Editing a minibinder against a Streptomyces HNH nuclease domain protein

The surface covered by this binder was a patch of aromatic and other nonpolar side chains, spread over helices and loops, with acidic residues at its edges. It belonged to an HNH nuclease domain-containing protein from Streptomyces, of which the sequence below may be a single domain.

Target sequence: MPIHFRQLTVTDEDMARFWPKVAEPDENGCTLWTAGTRGHMGYGSFMLNGRMVMAHRVAWEYFMGDIPPGLVVDHVYEAGCRSPRCVWIGHLEVVTQAENERRKWAAIKARTRAQLSLHV

Starting binder: RSEEEEKRERVEEATEEVVKAHKKLKKVIKEAEKNDDDKSYKKVIKAIKDLKAAFIAFNEARQ

Modelled complex:
């Protein structure tokens, strides 16, 4: 068994504390975190084994398994995600940090183009 | 039917099962908060495992 690099072990008991804070699916298919958030992006946060961890990461680790070192869990706008508080696996994927940054720039450019179109 | 169409249908069916399991889990949790006993807690754990299985099937379908 490999020794962890900050691996999260999420038990069924942890999930029993987690799930009450998850809303039923909204009109976009998001299942939103309803408890505390952290950071300027507004990601959901959850206390796990004495550490505050991003809620969407907790969900991913429980349902899908370990996240390899150097990878992050990202919200996928194209899949329908509309909130950084979403924890629905169908709106999440594991990506490299570089891909995450590329998608962030693409989303910023798309918002800018949409704004310009509205001013025609 | 094309492979893409079959995949889309499997993903839609799996998504519905996840939504169903999610709603069931929320209901069972509310009941357990009222009853606060070992039997109710075991129902919560079962519902969580059912939700996990539905998510695994969803992820397999969308591969």
């Amino acid at each position: 068994m490999p020794i962890h690099f900050r691996q999260l072990t999420v038990t069924d008991e942890d999930m029993a504390r987690f799930w009450p804070k998850v809303a039923e699916p909204d009109e976009n298919g998001c299942t939103l975190w309803t408890a505390g958030t952290r950071g300027h992006m507004g990601y959901g946060s959850f206390m796990l084994n004495g550490r505050m961890v991003m809620a969407h990461r907790v969900a991913w680790e429980y349902f899908m398994g370990d996240i390899p070192p150097g990878l992050v869990v990202d919200h996928v706008y194209e899949a329908g995600c509309r909130s950084p508080r979403c924890v629905w696996i169908g709106h999440l994927e594991v990506v490299t940090q570089a891909e995450n940054e590329r998608r962030k720039w693409a989303a910023i450019k798309a918002r800018t183009r949409a704004q310009l179109s509205l001013h025609v | 039917r094309s492979e893409e169409e079959e995949k889309r249908e499997r993903v839609e069916e799996a998504t519905e099962e996840v939504v169903k399991a999610h709603k069931k889990l929320k209901k069972v949790i509310k009941e357990a908060e009222k009853n606060d006993d070992d039997k109710s807690y075991k129902k919560v754990i079962k519902a969580i495992k059912d939700l996990k299985a539905a998510f695994i099937a969803f992820n397999e379908a969308r591969q």

The binder was a 63-residue miniprotein that met the target with two helices. On helix 1, H22, L25, K26 and I29 gathered around the target's W19 and the loop after it. Helix 2 ran from the target's D12, past Y62 and F63, to the loop carrying W88.

All structures and effects here came from a model's prediction of the interface, not from measurement. Each step made an edit to the running best, which at first was the starting design.

1. Predicted binding worsened with K26E. The lysine, on helix 1, had rested against the target's W19 and hydrogen-bonded to the backbone of P20 and V22. Glutamate cannot donate hydrogen bonds to backbone carbonyls, and it would bring negative charge near the target's E24. Either could explain why the variant could not be placed reliably on the target.

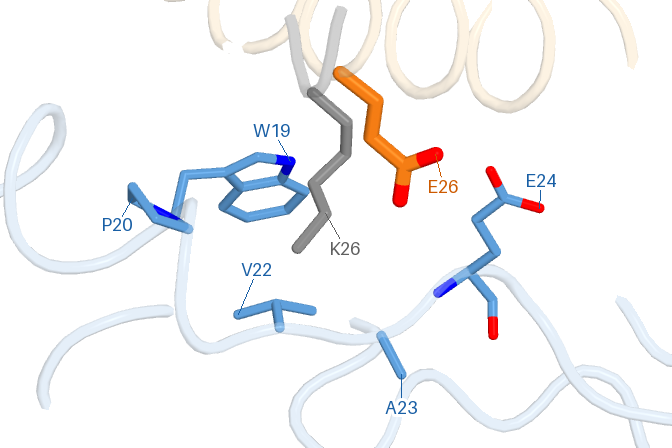
K26E is shown beside target residues W19, P20, V22 and E24, with the old side chain gray, the new one orange and the target's residues blue. Here and below, any dashes link polar atoms that lie close in one sampled model; the text counts only contacts that most of the models share.

2. R62A appeared highly detrimental to modelled binding. The binder's R62, near the end of helix 2, had only grazed the target's I89, G90 and L92, yet trimming it to alanine left the complex without a dependable arrangement. Such light contacts did not explain so large a loss.

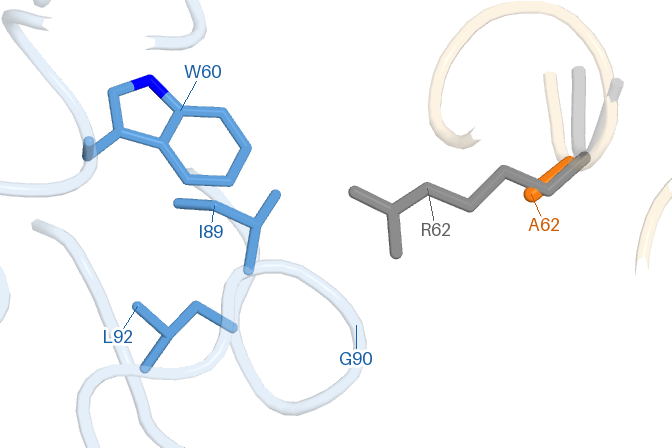
R62A, laid onto the earlier design's pose, is shown near target residues I89, G90 and L92.

3. Our calculations indicated that R62F strongly disfavored complex formation. Phenylalanine offered a large nonpolar ring to the target loop that arginine had brushed, but no convincing binding mode emerged. Bulk alone was apparently no substitute for arginine.

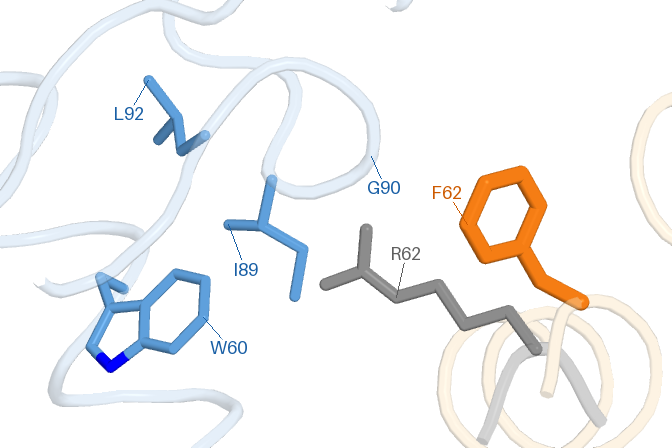
R62F is shown near target residues W60, I89, G90 and L92.

4. Computed binding weakened with I29Y. This helix 1 isoleucine had nestled against the target's W19 and P20, and with tyrosine the binder's position became uncertain. A compact aliphatic side chain may have fitted those rings better than a longer aromatic one with a polar tip.

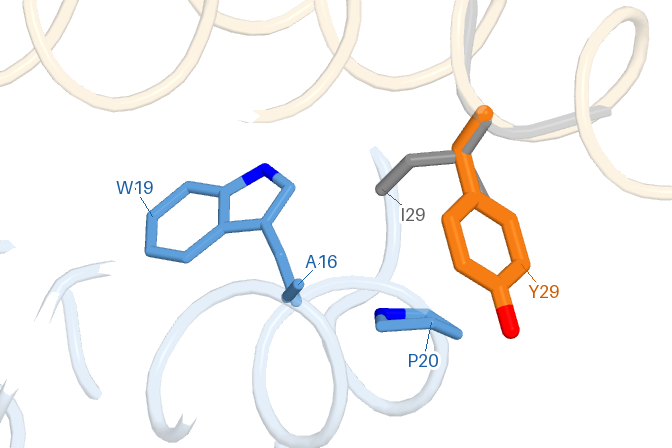
I29Y, laid onto the earlier design's pose, is shown with target residues A16, W19 and P20.

5. F58N looked very damaging to predicted binding. F58, late in helix 2, had lain against the target's W88 and G90, where glycine's lack of a side chain can let a ring approach the backbone. Small, polar asparagine probably could not cover that surface, and the model found no trustworthy placement for the variant.

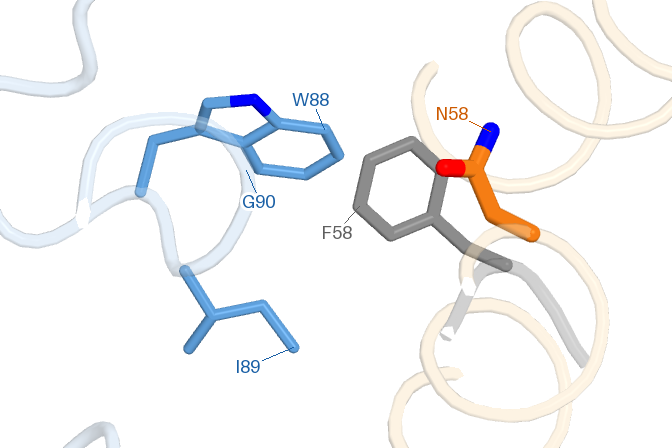
F58N is shown with target residues W88, I89 and G90.

6. The calculations indicated that F58M also weighed heavily against complex formation. Methionine kept the position nonpolar, but the binder again lacked a well-defined pose. Together with the previous step, this suggested that the target's W88 and G90 called for the broad, flat shape of phenylalanine as well as its hydrophobicity.

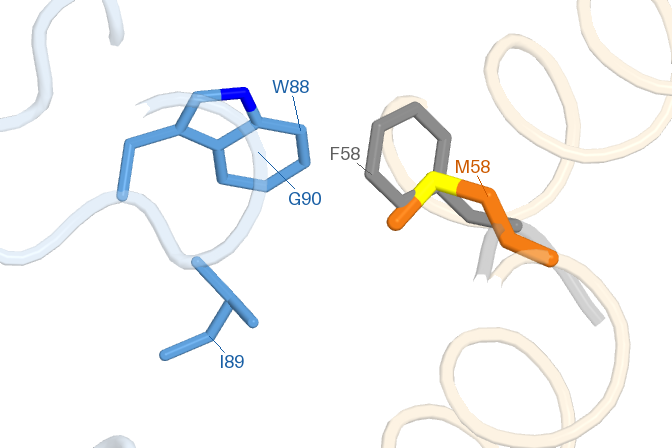
F58M is shown with target residues W88, I89 and G90.

7. Binding was predicted to decline with R62E. The edit reversed the charge beside the target's I89, G90 and L92, and left the docking in doubt. It cost less than alanine or phenylalanine had, so a simple need for positive charge did not account for the results at this position.

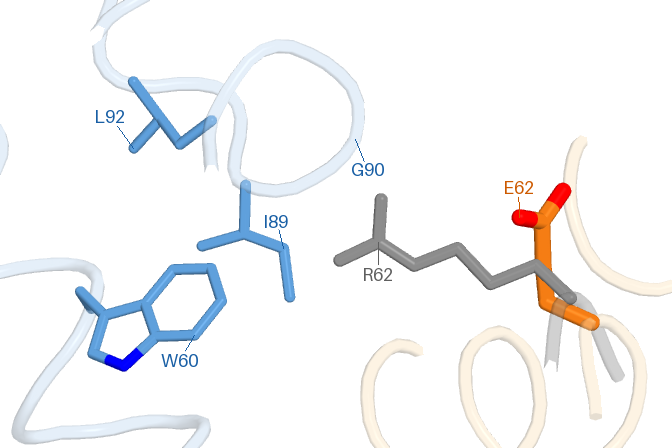
R62E is shown near target residues W60, I89, G90 and L92.

8. N59L appeared detrimental to computed binding. The helix 2 asparagine had leaned on the target's M64. Leucine is similar in size and usually a good neighbor for methionine, but the variant had no reliable pose, and the original contact gave no clear reason why.

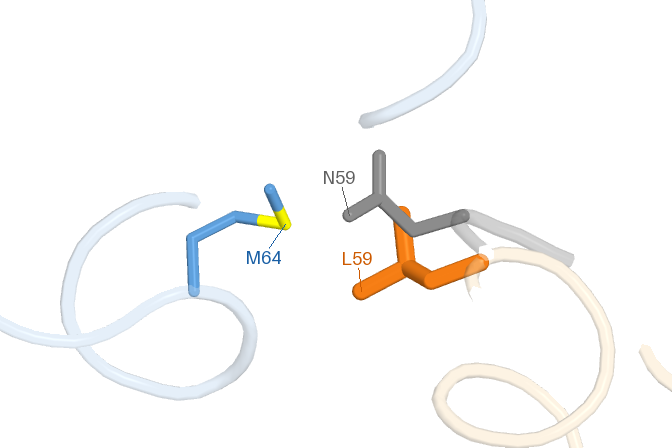
N59L is shown next to the target's M64.

9. Our calculations indicated that I48T greatly disfavored binding to the target. I48, in the middle of helix 2, had fitted among the target's M15, A16 and Y62. Threonine is also branched, but smaller and partly polar, so it probably filled that nonpolar site poorly. The model could not settle on a complex.

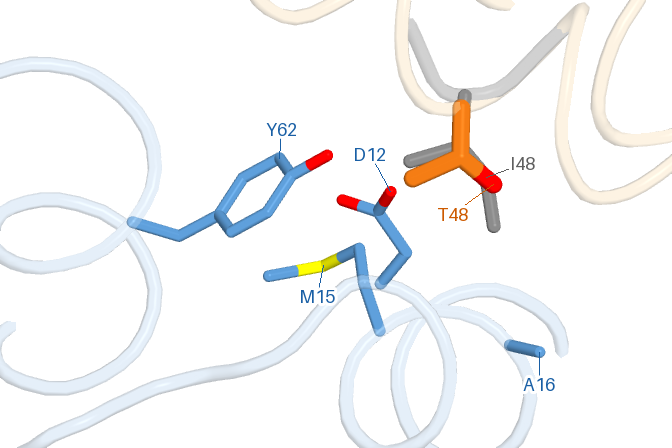
I48T, laid onto the earlier design's pose, is shown with target residues M15, A16 and Y62.

10. Predicted binding fell sharply with I48N. An amide replaced the hydrocarbon that had met the target's M15, A16 and Y62, and again no dependable interface formed. Burying a polar group without hydrogen-bond partners is costly, which could explain both edits at this position.

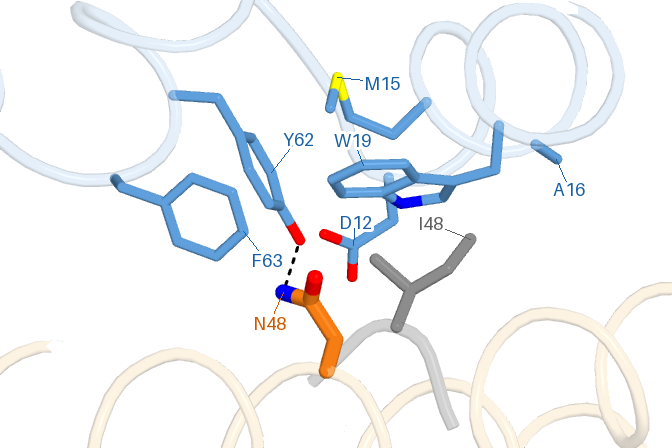
I48N is shown among target residues M15, A16, W19 and Y62.

11. K49R appeared beneficial to modelled binding, and the variant became the running best. The helix 2 lysine had formed a salt bridge with the target's D12, and arginine kept it. Arginine's longer reach and flat guanidinium group may have given it a better geometry against the same carboxylate.

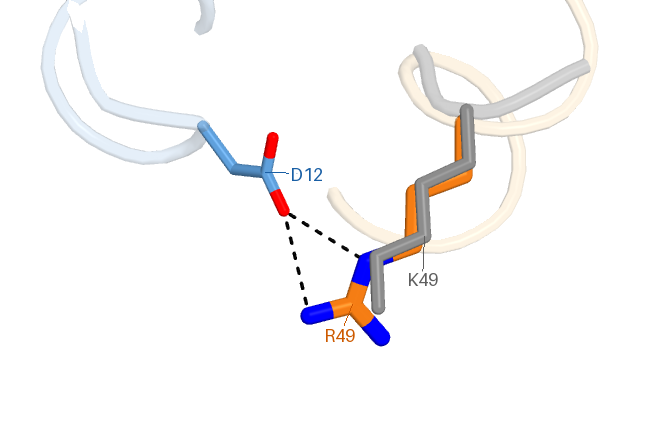
K49R is shown next to the target's D12.

12. The calculations indicated that L51H strongly favored complex formation, and it was carried forward with K49R. Histidine sat against the target's W19 and F63, as the helix 2 leucine had. Elsewhere, the binder's K26 gained a hydrogen bond to the backbone of target W19 and a contact with E24, while the binder's I48 lost touch with target Y62. A small, flat ring may have fitted the aromatic neighbors better and let helix 1 settle more snugly.

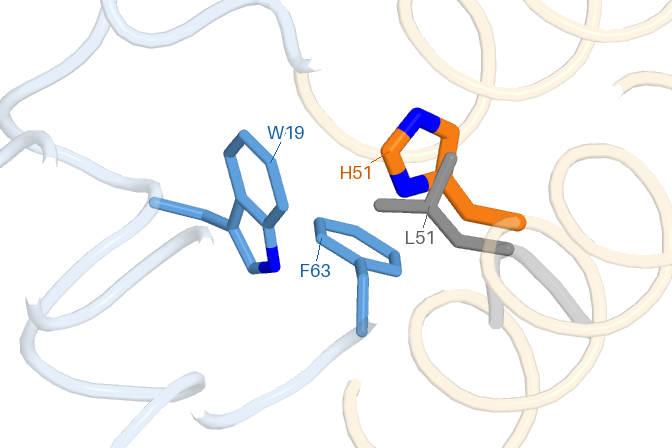
L51H is shown with target residues W19 and F63.

13. Predicted binding held about level with F55I, and the edit was not kept. In the running best, this helix 2 phenylalanine touched the target's F63, M64, W88 and I89. Isoleucine retained all but M64, which suggested that nonpolar bulk mattered more here than an aromatic ring.

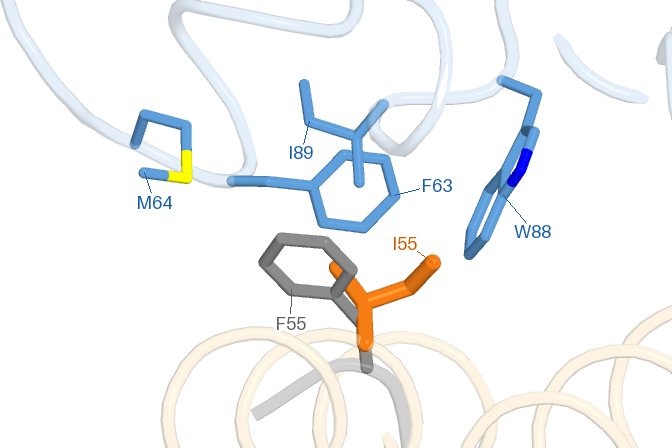
F55I is shown among target residues F63, M64, W88 and I89.

14. R62L looked harmful to computed binding. Arginine now skimmed the target's M64, I89 and G90, whereas leucine made no consistent contact. The binder's H51 also came away from target F63, and its N59 from target M64. Arginine may therefore have helped to seat helix 2 indirectly, though how was unclear.

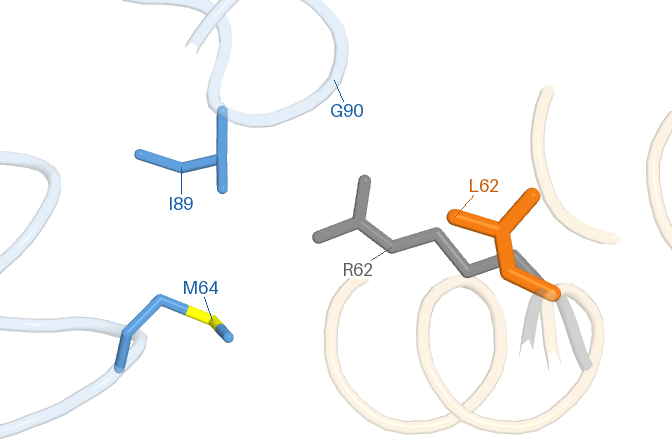
R62L is shown near target residues M64, I89 and G90.

15. Our calculations indicated that R49Y made complex formation much less favorable. Neutral tyrosine could not reproduce arginine's salt bridge to the target's D12, and the binder lost its well-defined placement. Since lysine and arginine had both made that bridge, positive charge seemed to be the main requirement.

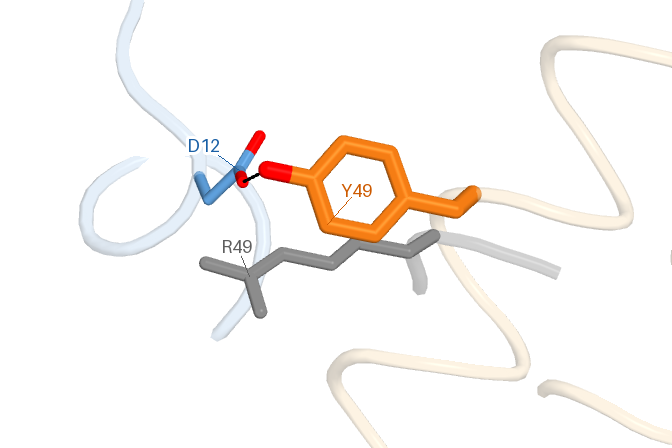
R49Y is shown next to the target's D12.

16. Modelled binding worsened with I29D. Where isoleucine had pressed against the target's W19 and P20, aspartate hardly reached them. A short, charged side chain probably offered little to those rings. As with tyrosine earlier, the result pointed to a preference for a medium-sized aliphatic residue.

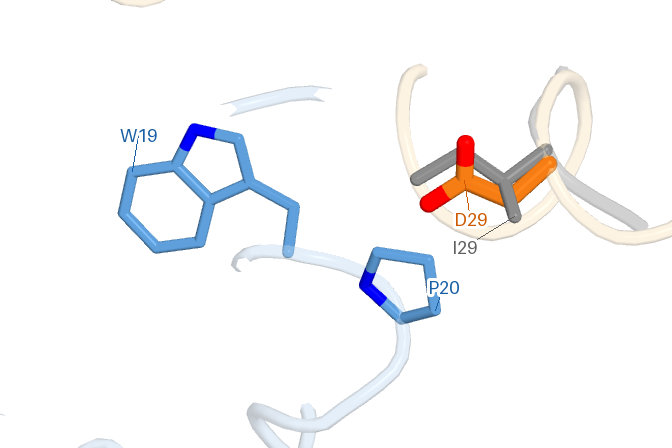
I29D is shown with target residues W19 and P20.

17. L25P appeared severely detrimental to predicted binding. Leucine had helped to cover the target's W19, and the proline variant yielded no credible complex. Proline lacks the backbone NH needed within a helix, so it may have distorted helix 1 and displaced the binder's H22, K26 and I29 as well.

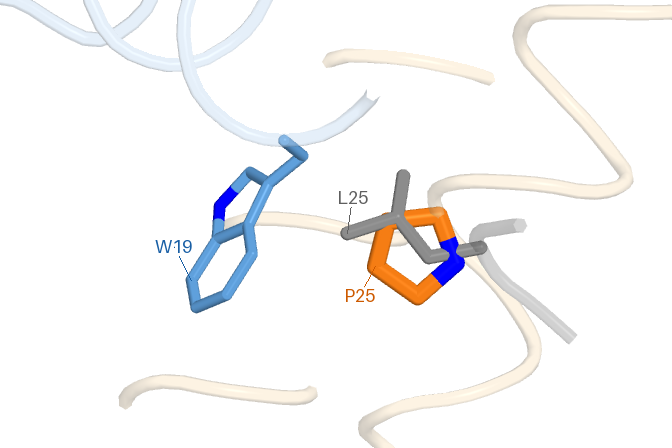
L25P is shown next to the target's W19.

18. The calculations indicated that K52V strongly disfavored association with the target. This helix 2 lysine had stretched along the target's Y62 and F63 while hydrogen-bonding to the backbone of Y62. Valine is short, has no side-chain donor and is a poorer helix former. Any of these could have left the variant without a clear binding mode.

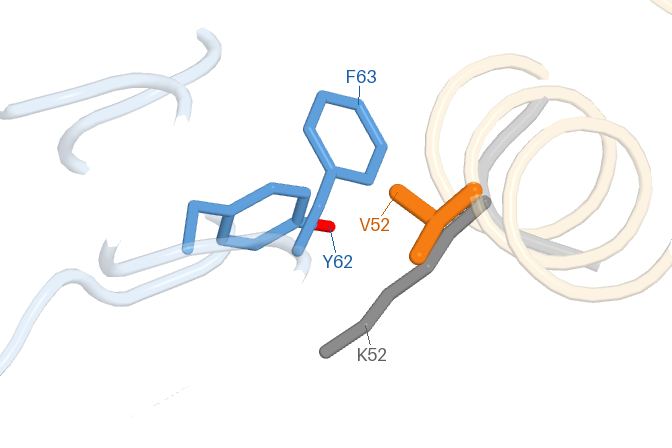
K52V, laid onto the earlier design's pose, is shown with target residues Y62 and F63.

19. Computed binding stayed about the same with Y41H, so the running best was unchanged. Tyrosine, early in helix 2, had touched the target's A16. Histidine instead lay against the target's E13 and hydrogen-bonded to it, apparently trading one peripheral interaction for another of similar worth.

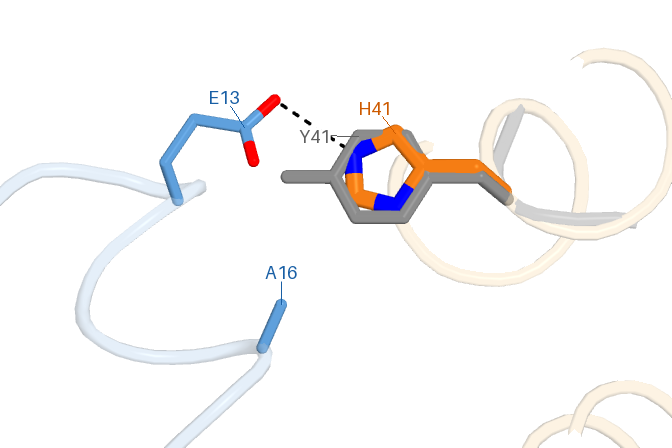
Y41H is shown with target residues E13 and A16.

The best design overall was K49R + L51H. Its predicted binding was far better than that of the starting design, and its interface was modelled with confidence.

Final binder: RSEEEEKRERVEEATEEVVKAHKKLKKVIKEAEKNDDDKSYKKVIKAIRDHKAAFIAFNEARQ

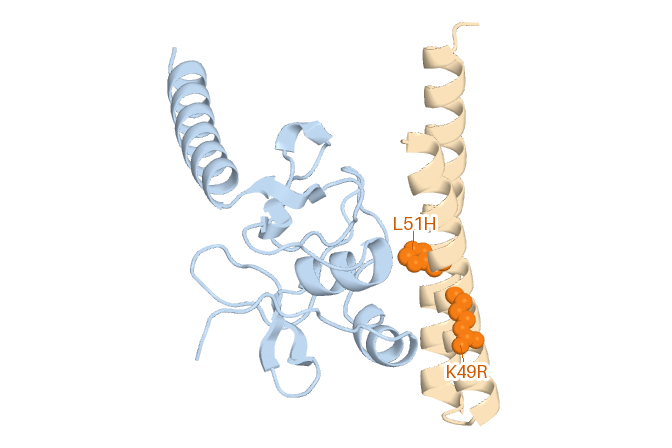
The whole final complex is shown with the target pale blue, the binder pale orange and the side chains of K49R + L51H as orange spheres.

The predictions favored a binder that surrounded the target's W19. On helix 1, that meant aliphatic side chains at L25 and I29 and a long hydrogen-bond donor at K26 to reach the target's backbone. The binder's H22 also contacted this region but was never edited. From helix 2, histidine at position 51 suited the target's W19 and F63 much better than leucine did.

Along the rest of helix 2, the predictions favored a positive charge at 49, preferably arginine, facing the target's D12. They also favored nonpolar isoleucine at 48 against target M15 and A16, lysine at 52 to reach the backbone of target Y62, and phenylalanine at 58 against target W88 and G90. Binder position 55 accepted phenylalanine or isoleucine, and position 41 tyrosine or histidine.

The binder edits to avoid, by these predictions, were acidic residues at 26 or 29, tyrosine at 29 or 49, polar residues at 48, proline at 25, valine at 52 and loss of the ring at 58. The binder's N59 and R62 were also best left alone: their contacts looked modest, but every replacement tried lowered predicted binding.